Engineer: A tryptophan on one of the target's helices, flanked by a proline and a phenylalanine, marks this site. The target is a DUF7660 domain-containing protein from Chitinibacteraceae, possibly just one domain of it.

Target sequence: MTTEAQTGSAPVGTLYELLQNVTDATSFLIFAHALQQDHAQRGEHWSAQNIADYLAAALDWADSTHLGKTQGLNDAPPWKRFAMFLYYGRSYP

Starting minibinder, 87 residues in four helices: MSRRERRRRLILLFLSRLREILREEPDASREVVAYAIHLLLNMASSPEEREELKEEAKEFFKEGGFDEFDEDEAKEFMKEFIKARKS

This is the structural model for those sequences.
Amino acid sequence: MTTEAQTGSAPVGTLYELLQNVTDATSFLIFAHALQQDHAQRGEHWSAQNIADYLAAALDWADSTHLGKTQGLNDAPPWKRFAMFLYYGRSYP
Amino acid sequence: MSRRERRRRLILLFLSRLREILREEPDASREVVAYAIHLLLNMASSPEEREELKEEAKEFFKEGGFDEFDEDEAKEFMKEFIKARKS
Repeated sequence: MTTEAQTGSAPVGTLYELLQNVTDATSFLIFAHALQQDHAQRGEHWSAQNIADYLAAALDWADSTHLGKTQGLNDAPPWKRFAMFLYYGRSYP
Repeated sequence: MSRRERRRRLILLFLSRLREILREEPDASREVVAYAIHLLLNMASSPEEREELKEEAKEFFKEGGFDEFDEDEAKEFMKEFIKARKS
């Protein structure tokens, strides 16, 4: 059973689980909404605290991994690669 | 480079990445793109950051042939998307 590691009730799944399920625009929106909620609820715990630091972290991930290619995402849908870009903006490395 | 110049460069690089996704995904809609930008707007720590991204987003939408970027429309779209998902 895939469980959510949250202190309260988890809505659908962990942010990471939603990221893993991204394949198209619809699943991307589900992830993006969860990412926004995480920022609204726990954003003070993100390493990045403004747009510039967030984008710098996301772009560092993209440059370091060639948009996920070094992590086995060569065949991943473009929406998944973009979702990972946004995911790593919160705390990459 | 100044903090303002660095921020603008990062915003433009982000929009460049988003443009690459749009080229690969012909099904992408204006609303999905608008929501991705709205997500970033929520991360602003100052009115300057927020306005800078809004200005670049307007140009990005114009270049992409979309109707003007409208953050309220993006928020309403997501509300309806979530509502439909729970039904």

How should I read the results?

Analyst: Structures and binding effects alike are a model's plausible estimates, not measurements. Each step changes the binder and is compared with the incumbent, the best design so far.

Engineer: What happens with Y35F, L40N, M43L and E49Q?

Analyst: Predicted affinity falls sharply, and the model cannot place the binder reliably. In the starting design's second helix, Y35 lies against target A32 and H33, L40 against target Y54 and L55, and M43 against target H39, W46 and Y54. Third-helix E49 hydrogen-bonds to the backbone of target I51 and A52. Polar asparagine may suit L40's greasy surroundings poorly, but no change is isolated.

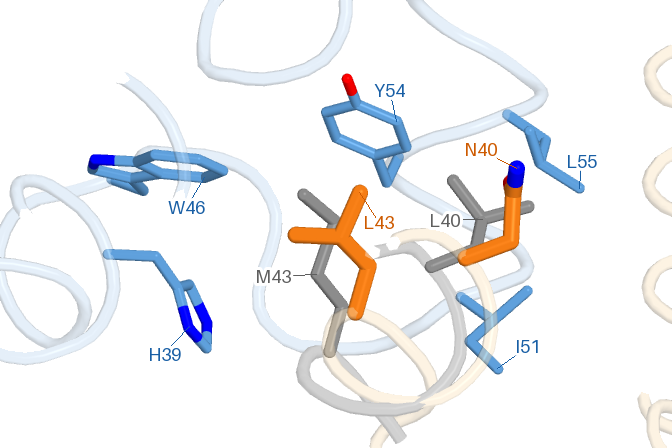
M43L and L40N laid onto the earlier pose near target W46, Y54 and L55, with old side chains gray, new ones orange and target residues blue. In every panel, a dashed line is a polar contact in that particular model; the text follows the consensus of the predictions, so the two can differ.

Engineer: And R17M with V32T?

Analyst: The pair is predicted to boost binding, and becomes the incumbent. In the first helix, R17 touches target F85, while methionine reaches target F82 as well, plausibly because an uncharged, flexible chain suits aromatic rings. Second-helix T32, similar in shape to valine, keeps target F28, L29 and W79. Either change could be responsible.

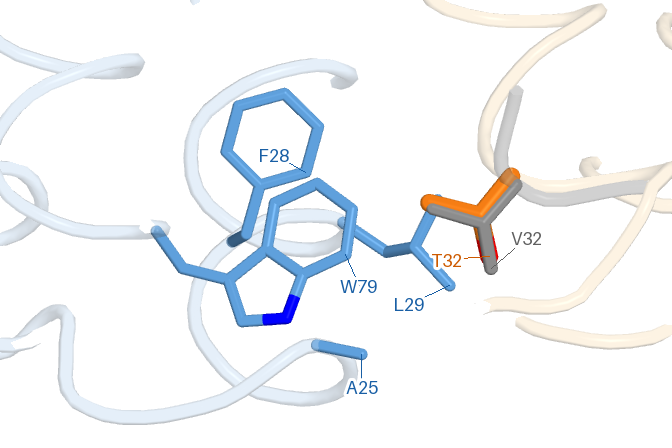
V32T beside target F28, L29 and W79.

Engineer: Next, N42Q and M78F?

Analyst: Predicted affinity drops steeply. Binder position 42 only grazes target Q36 and H39 either way. In the fourth helix, M78 spans target L29 and H33, whereas phenylalanine keeps only H33, perhaps being too rigid to follow that surface. Binder E49 also loses its hydrogen bond to target A52.

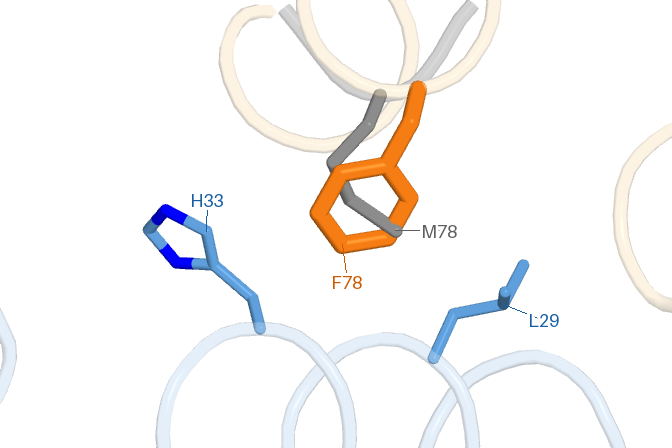
M78F with target L29 and H33.

Engineer: How about R6A, L40E, S45V and E49D?

Analyst: They are predicted to diminish binding greatly, leaving no trustworthy pose. Alanine cannot make R6's salt bridge with target D53, and valine replaces a loop serine beside target N50. Glutamate brings charge to L40's hydrophobic patch, and aspartate may be too short for E49's backbone bonds. Any of these could contribute.

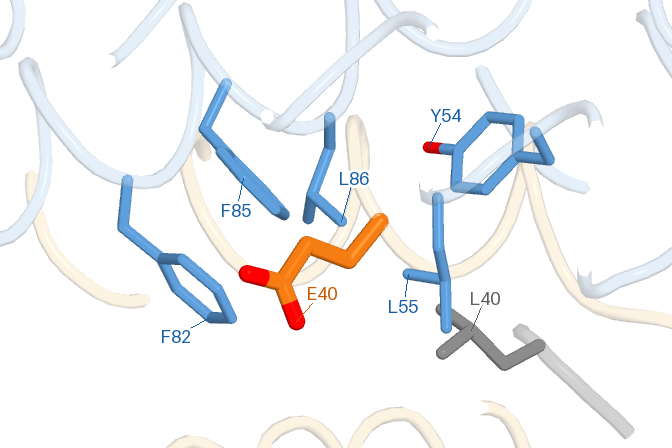
L40E laid onto the earlier pose near target Y54, L55 and L86.

Engineer: What do E25H and F81M do?

Analyst: Predicted affinity falls a long way. Loop residue E25 rests against target P78 and W79, but histidine keeps only P78. Fourth-helix F81 covers target T26, L29 and I30, and methionine only L29, suggesting that the ring's breadth matters. The salt bridge from binder E24 to target R81 disappears too.

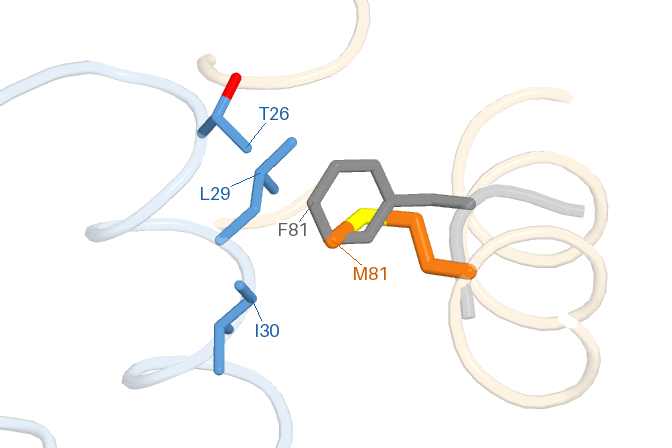
F81M beside target T26, L29 and I30.

Engineer: Then R7Y, L10I, L40M and A44L?

Analyst: A large fall in predicted affinity follows, with the binder's placement uncertain. In the incumbent, first-helix R7 meets target A52, L10 meets target A52, L55 and A56, and loop residue A44 meets target I51. The replacements, including methionine at 40, are all fairly hydrophobic, so shape or crowding may be the trouble.

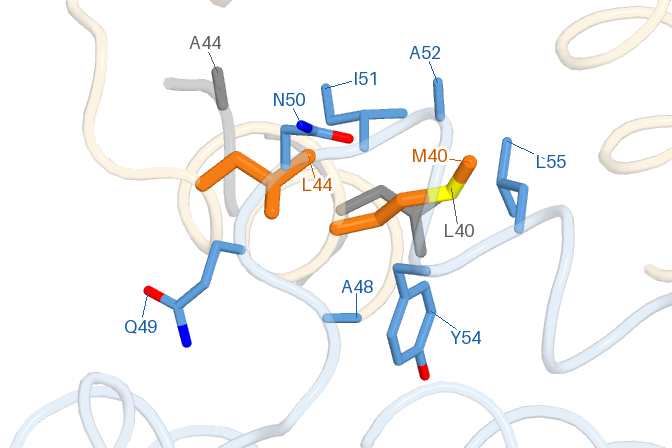
A44L and L40M laid onto the earlier pose near target I51, Y54 and L55.

Engineer: Where do A28T and H38Y lead?

Analyst: Predicted affinity rises, and both are carried forward. Loop position 28 touches target W79 before and after, while second-helix position 38 has no consistent target contact. Binder L18 and I21 gain W79, though M17 loses target F82 and T32 loses target F28. Closer enclosure of the tryptophan may explain the gain.

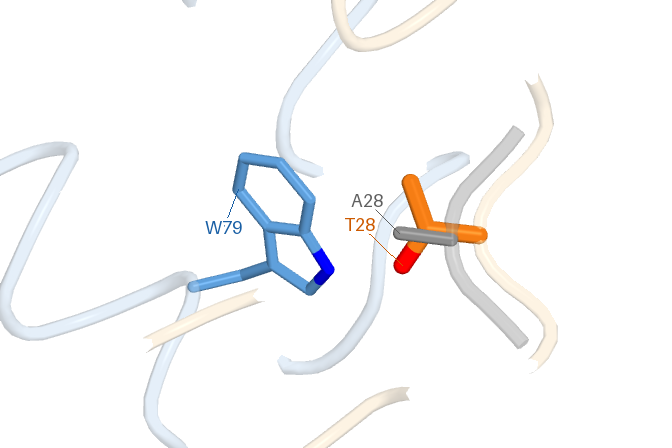
A28T next to target W79.

Engineer: And R6E with M78R?

Analyst: Together they are predicted to diminish binding. Glutamate loses R6's salt bridge and shares the negative charge of target D53. Arginine at 78 gives up target L29 and H33 for hydrogen bonds to target Q36 and Q37. Those new bonds apparently do not make up for the combined losses.

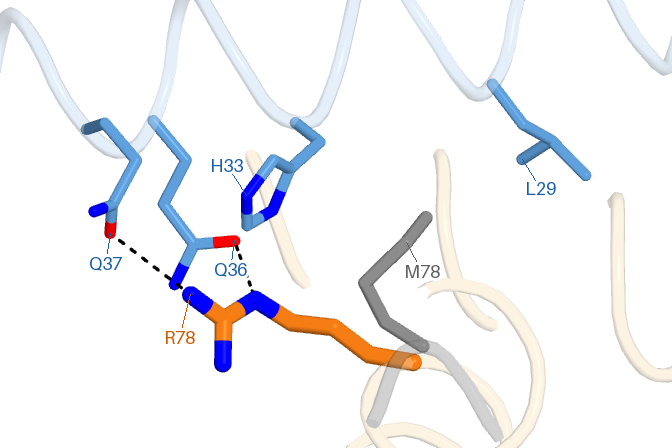
M78R among target L29, H33, Q36 and Q37.

Engineer: What of I11A, L18M, E25W and A36I?

Analyst: Predicted affinity falls heavily. Tryptophan at 25 adds target F82 and a backbone hydrogen bond to target P78, and second-helix I36 also reaches F82. But the first helix gives ground: A11 loses target I51, M18 loses target W79, F14 loses target F82, and I21 loses target P78 and W79. The bulkier newcomers may be displacing established contacts.

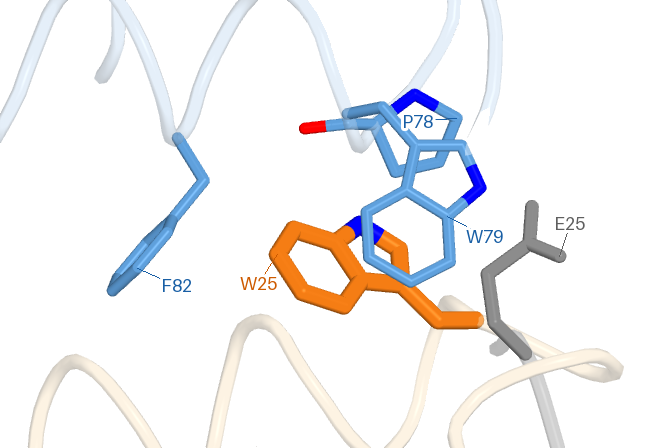
E25W with target P78, W79 and F82.

Engineer: Now L10V and L40Y?

Analyst: These are predicted to diminish binding severely, and no dependable pose emerges. In the incumbent both leucines touch target L55, with L40 also meeting target I51 and Y54. Valine is shorter and tyrosine bulkier, so a gap, a clash or both could be involved.

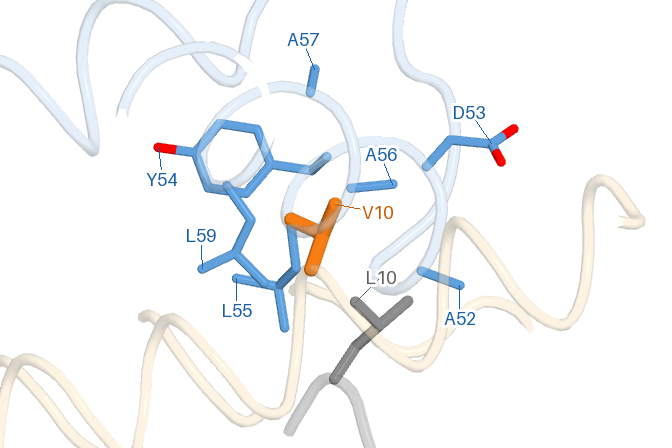
L10V laid onto the earlier pose near target A52, L55 and A56.

Engineer: What about L40Q and S45G?

Analyst: Again predicted affinity falls far. Glutamine keeps target Y54 but loses I51 and L55, consistent with a polar amide fitting badly among aliphatic side chains. Glycine only skims target Q49 and N50 and may loosen the loop. Nearby, binder E49 loses target N50 and its hydrogen bond to target A52.

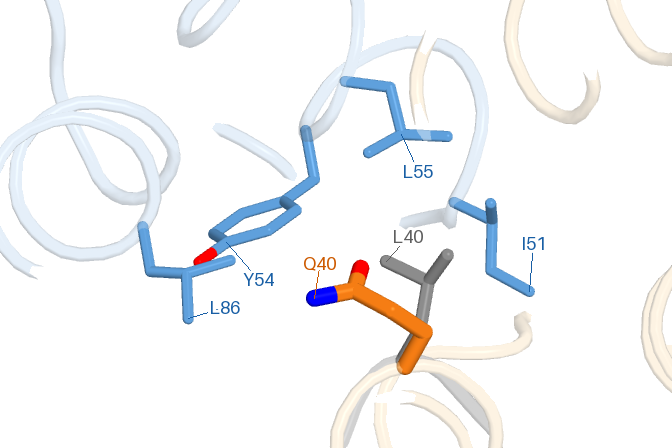
L40Q with target I51, Y54 and L55.

Engineer: How do I21V, G64E, I82L and S87N fare?

Analyst: The set is predicted to boost binding and becomes the incumbent. First-helix V21 retains target P78, W79 and F82, and fourth-helix L82 retains target H33. Binder positions 64 and 87 make no lasting target contact. The contacts don't explain the gain, though glutamate and leucine generally favor helices more than glycine and isoleucine do.

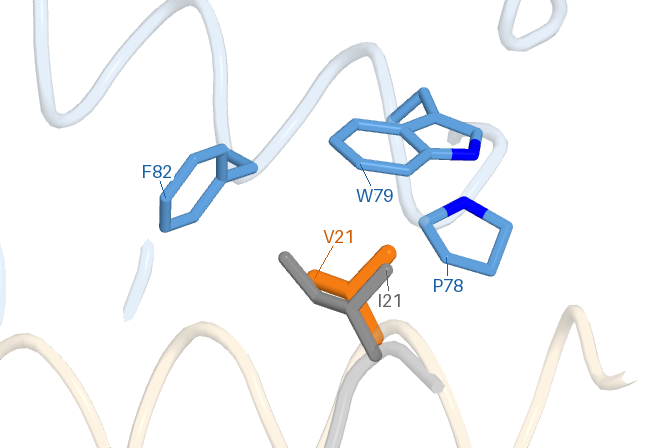
I21V beside target P78, W79 and F82.

Engineer: Next, L40F and R85A?

Analyst: Predicted affinity falls substantially. Phenylalanine keeps target Y54 and reaches L86, but lets go of I51 and L55. In the fourth helix, alanine loses R85's contact with target I30. Binder Y35 also leaves target A32 and H33, so the larger ring may be shifting the second helix.

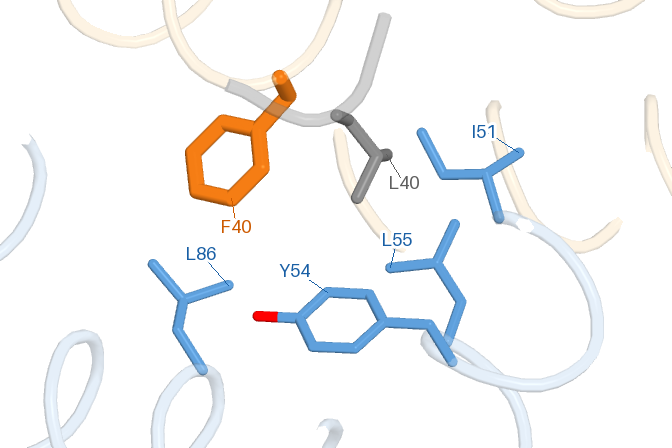
L40F among target I51, Y54, L55 and L86.

Engineer: And L40R with M43S?

Analyst: They are predicted to diminish binding drastically, with no convincing placement. Arginine would bring charge to target I51, Y54 and L55. Serine is probably too short to span target H39, W46 and Y54 as methionine does.

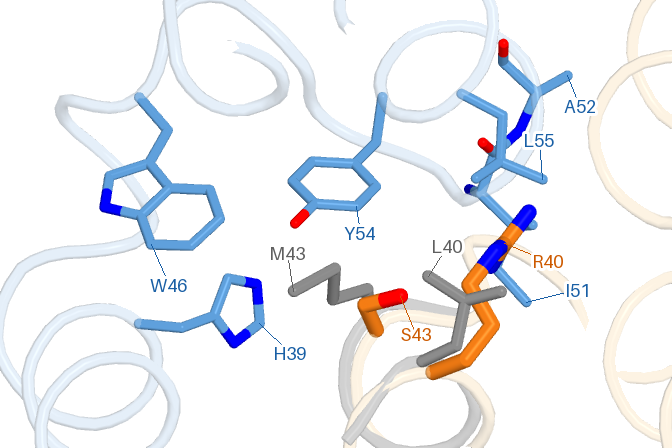
M43S and L40R laid onto the earlier pose near target W46, I51, Y54 and L55.

Engineer: What comes of V21E, E24Q, M43S and A44L?

Analyst: Predicted affinity plunges, and the pose is unresolved. Glutamate puts charge where V21 meets target P78, W79 and F82, and glutamine cannot form E24's salt bridge with target R81. M43S and A44L may add a cavity and crowding near target Y54 and I51, but their effects cannot be separated.

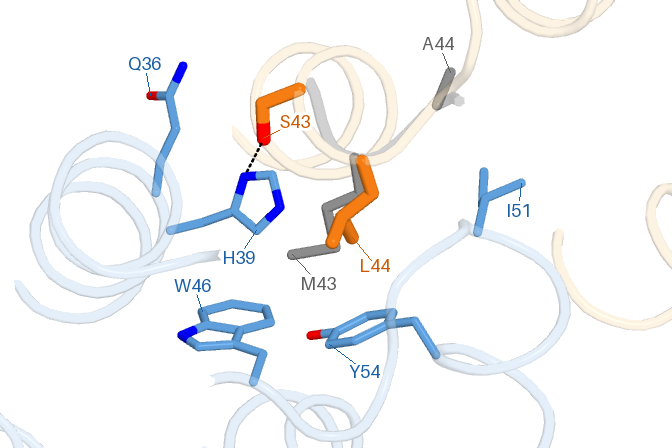
M43S and A44L near target H39, W46, I51 and Y54.

Engineer: How about V21I, T32V, Y35I and N42S?

Analyst: Predicted affinity falls markedly. The first two restore starting residues and keep their contacts, with V32 adding target A25, while S42 remains at the fringe. Y35 spans target L29, A32 and H33, but isoleucine holds only L29. Losing the ring is a plausible cause, though undoing earlier changes may count too.

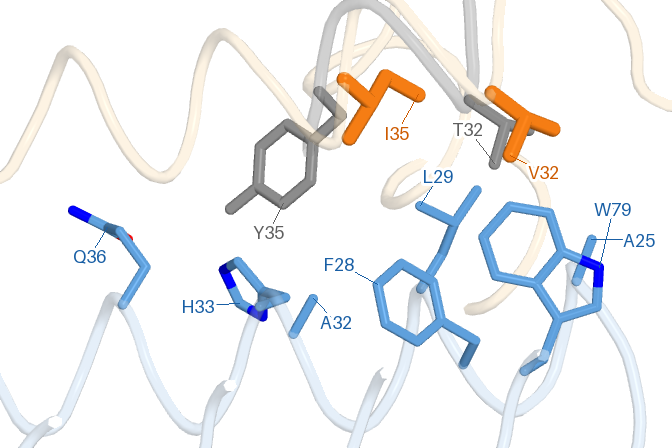
T32V and Y35I with target L29, A32, H33 and W79.

Engineer: And N42S with M43Q?

Analyst: Predicted affinity holds about level, so the incumbent stays. Serine, like asparagine, just brushes target Q36 and H39. Glutamine keeps methionine's contacts with target H39, W46 and Y54, suggesting that reach matters more here than greasiness. The pair is tolerated even though binder E49 loses its hydrogen bond to target A52.

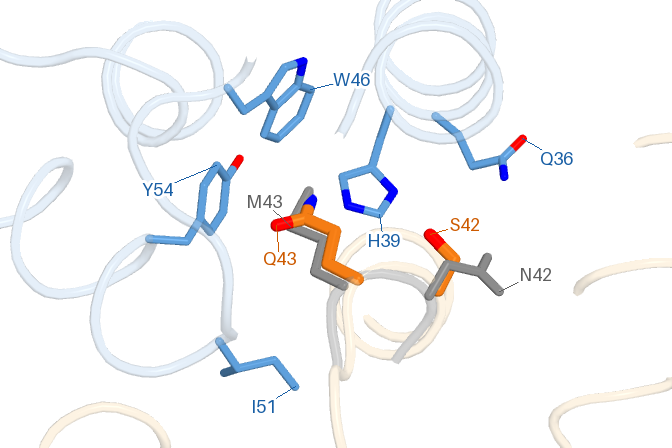
M43Q and N42S near target Q36, H39, W46 and Y54.

Engineer: Which design comes out on top?

Analyst: The one carrying R17M, I21V, A28T, V32T, H38Y, G64E, I82L and S87N. Its predicted affinity is far above the start's, and its modelled interface is confident.

Final sequence: MSRRERRRRLILLFLSMLREVLREEPDTSRETVAYAIYLLLNMASSPEEREELKEEAKEFFKEEGFDEFDEDEAKEFMKEFLKARKN

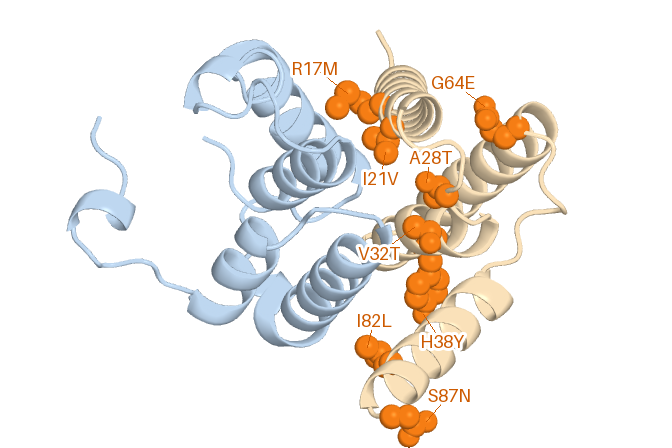
The final complex, with the target pale blue, the binder pale orange and side chains that differ from the start as orange spheres.

Engineer: So what does this target want from a binder?

Analyst: The predictions favor close, mostly hydrophobic coverage, although changes come in groups and individual preferences are inferred. Around target W79 and F82, they favor binder F14, L18 and V21, with small threonines at 28 and 32, and M17 against target F85. Around target I51, Y54 and L55, they favor leucines at binder 10 and 40, a small residue at 44, and a long, unbranched methionine or glutamine at 43. The target surface from T26 to H33 suits aromatic binder Y35 and F81 alongside flexible M78.

Among polar contacts, they favor keeping binder R6 opposite target D53, binder E24 opposite target R81, and binder E49 at the backbone of target I51. They weigh against charge in the hydrophobic patches, shortening position 43 and giving up the rings at 35 and 81. Above all they favor retaining binder L40, since every variant replacing it, whether with a polar, charged or hydrophobic residue, has much lower predicted affinity.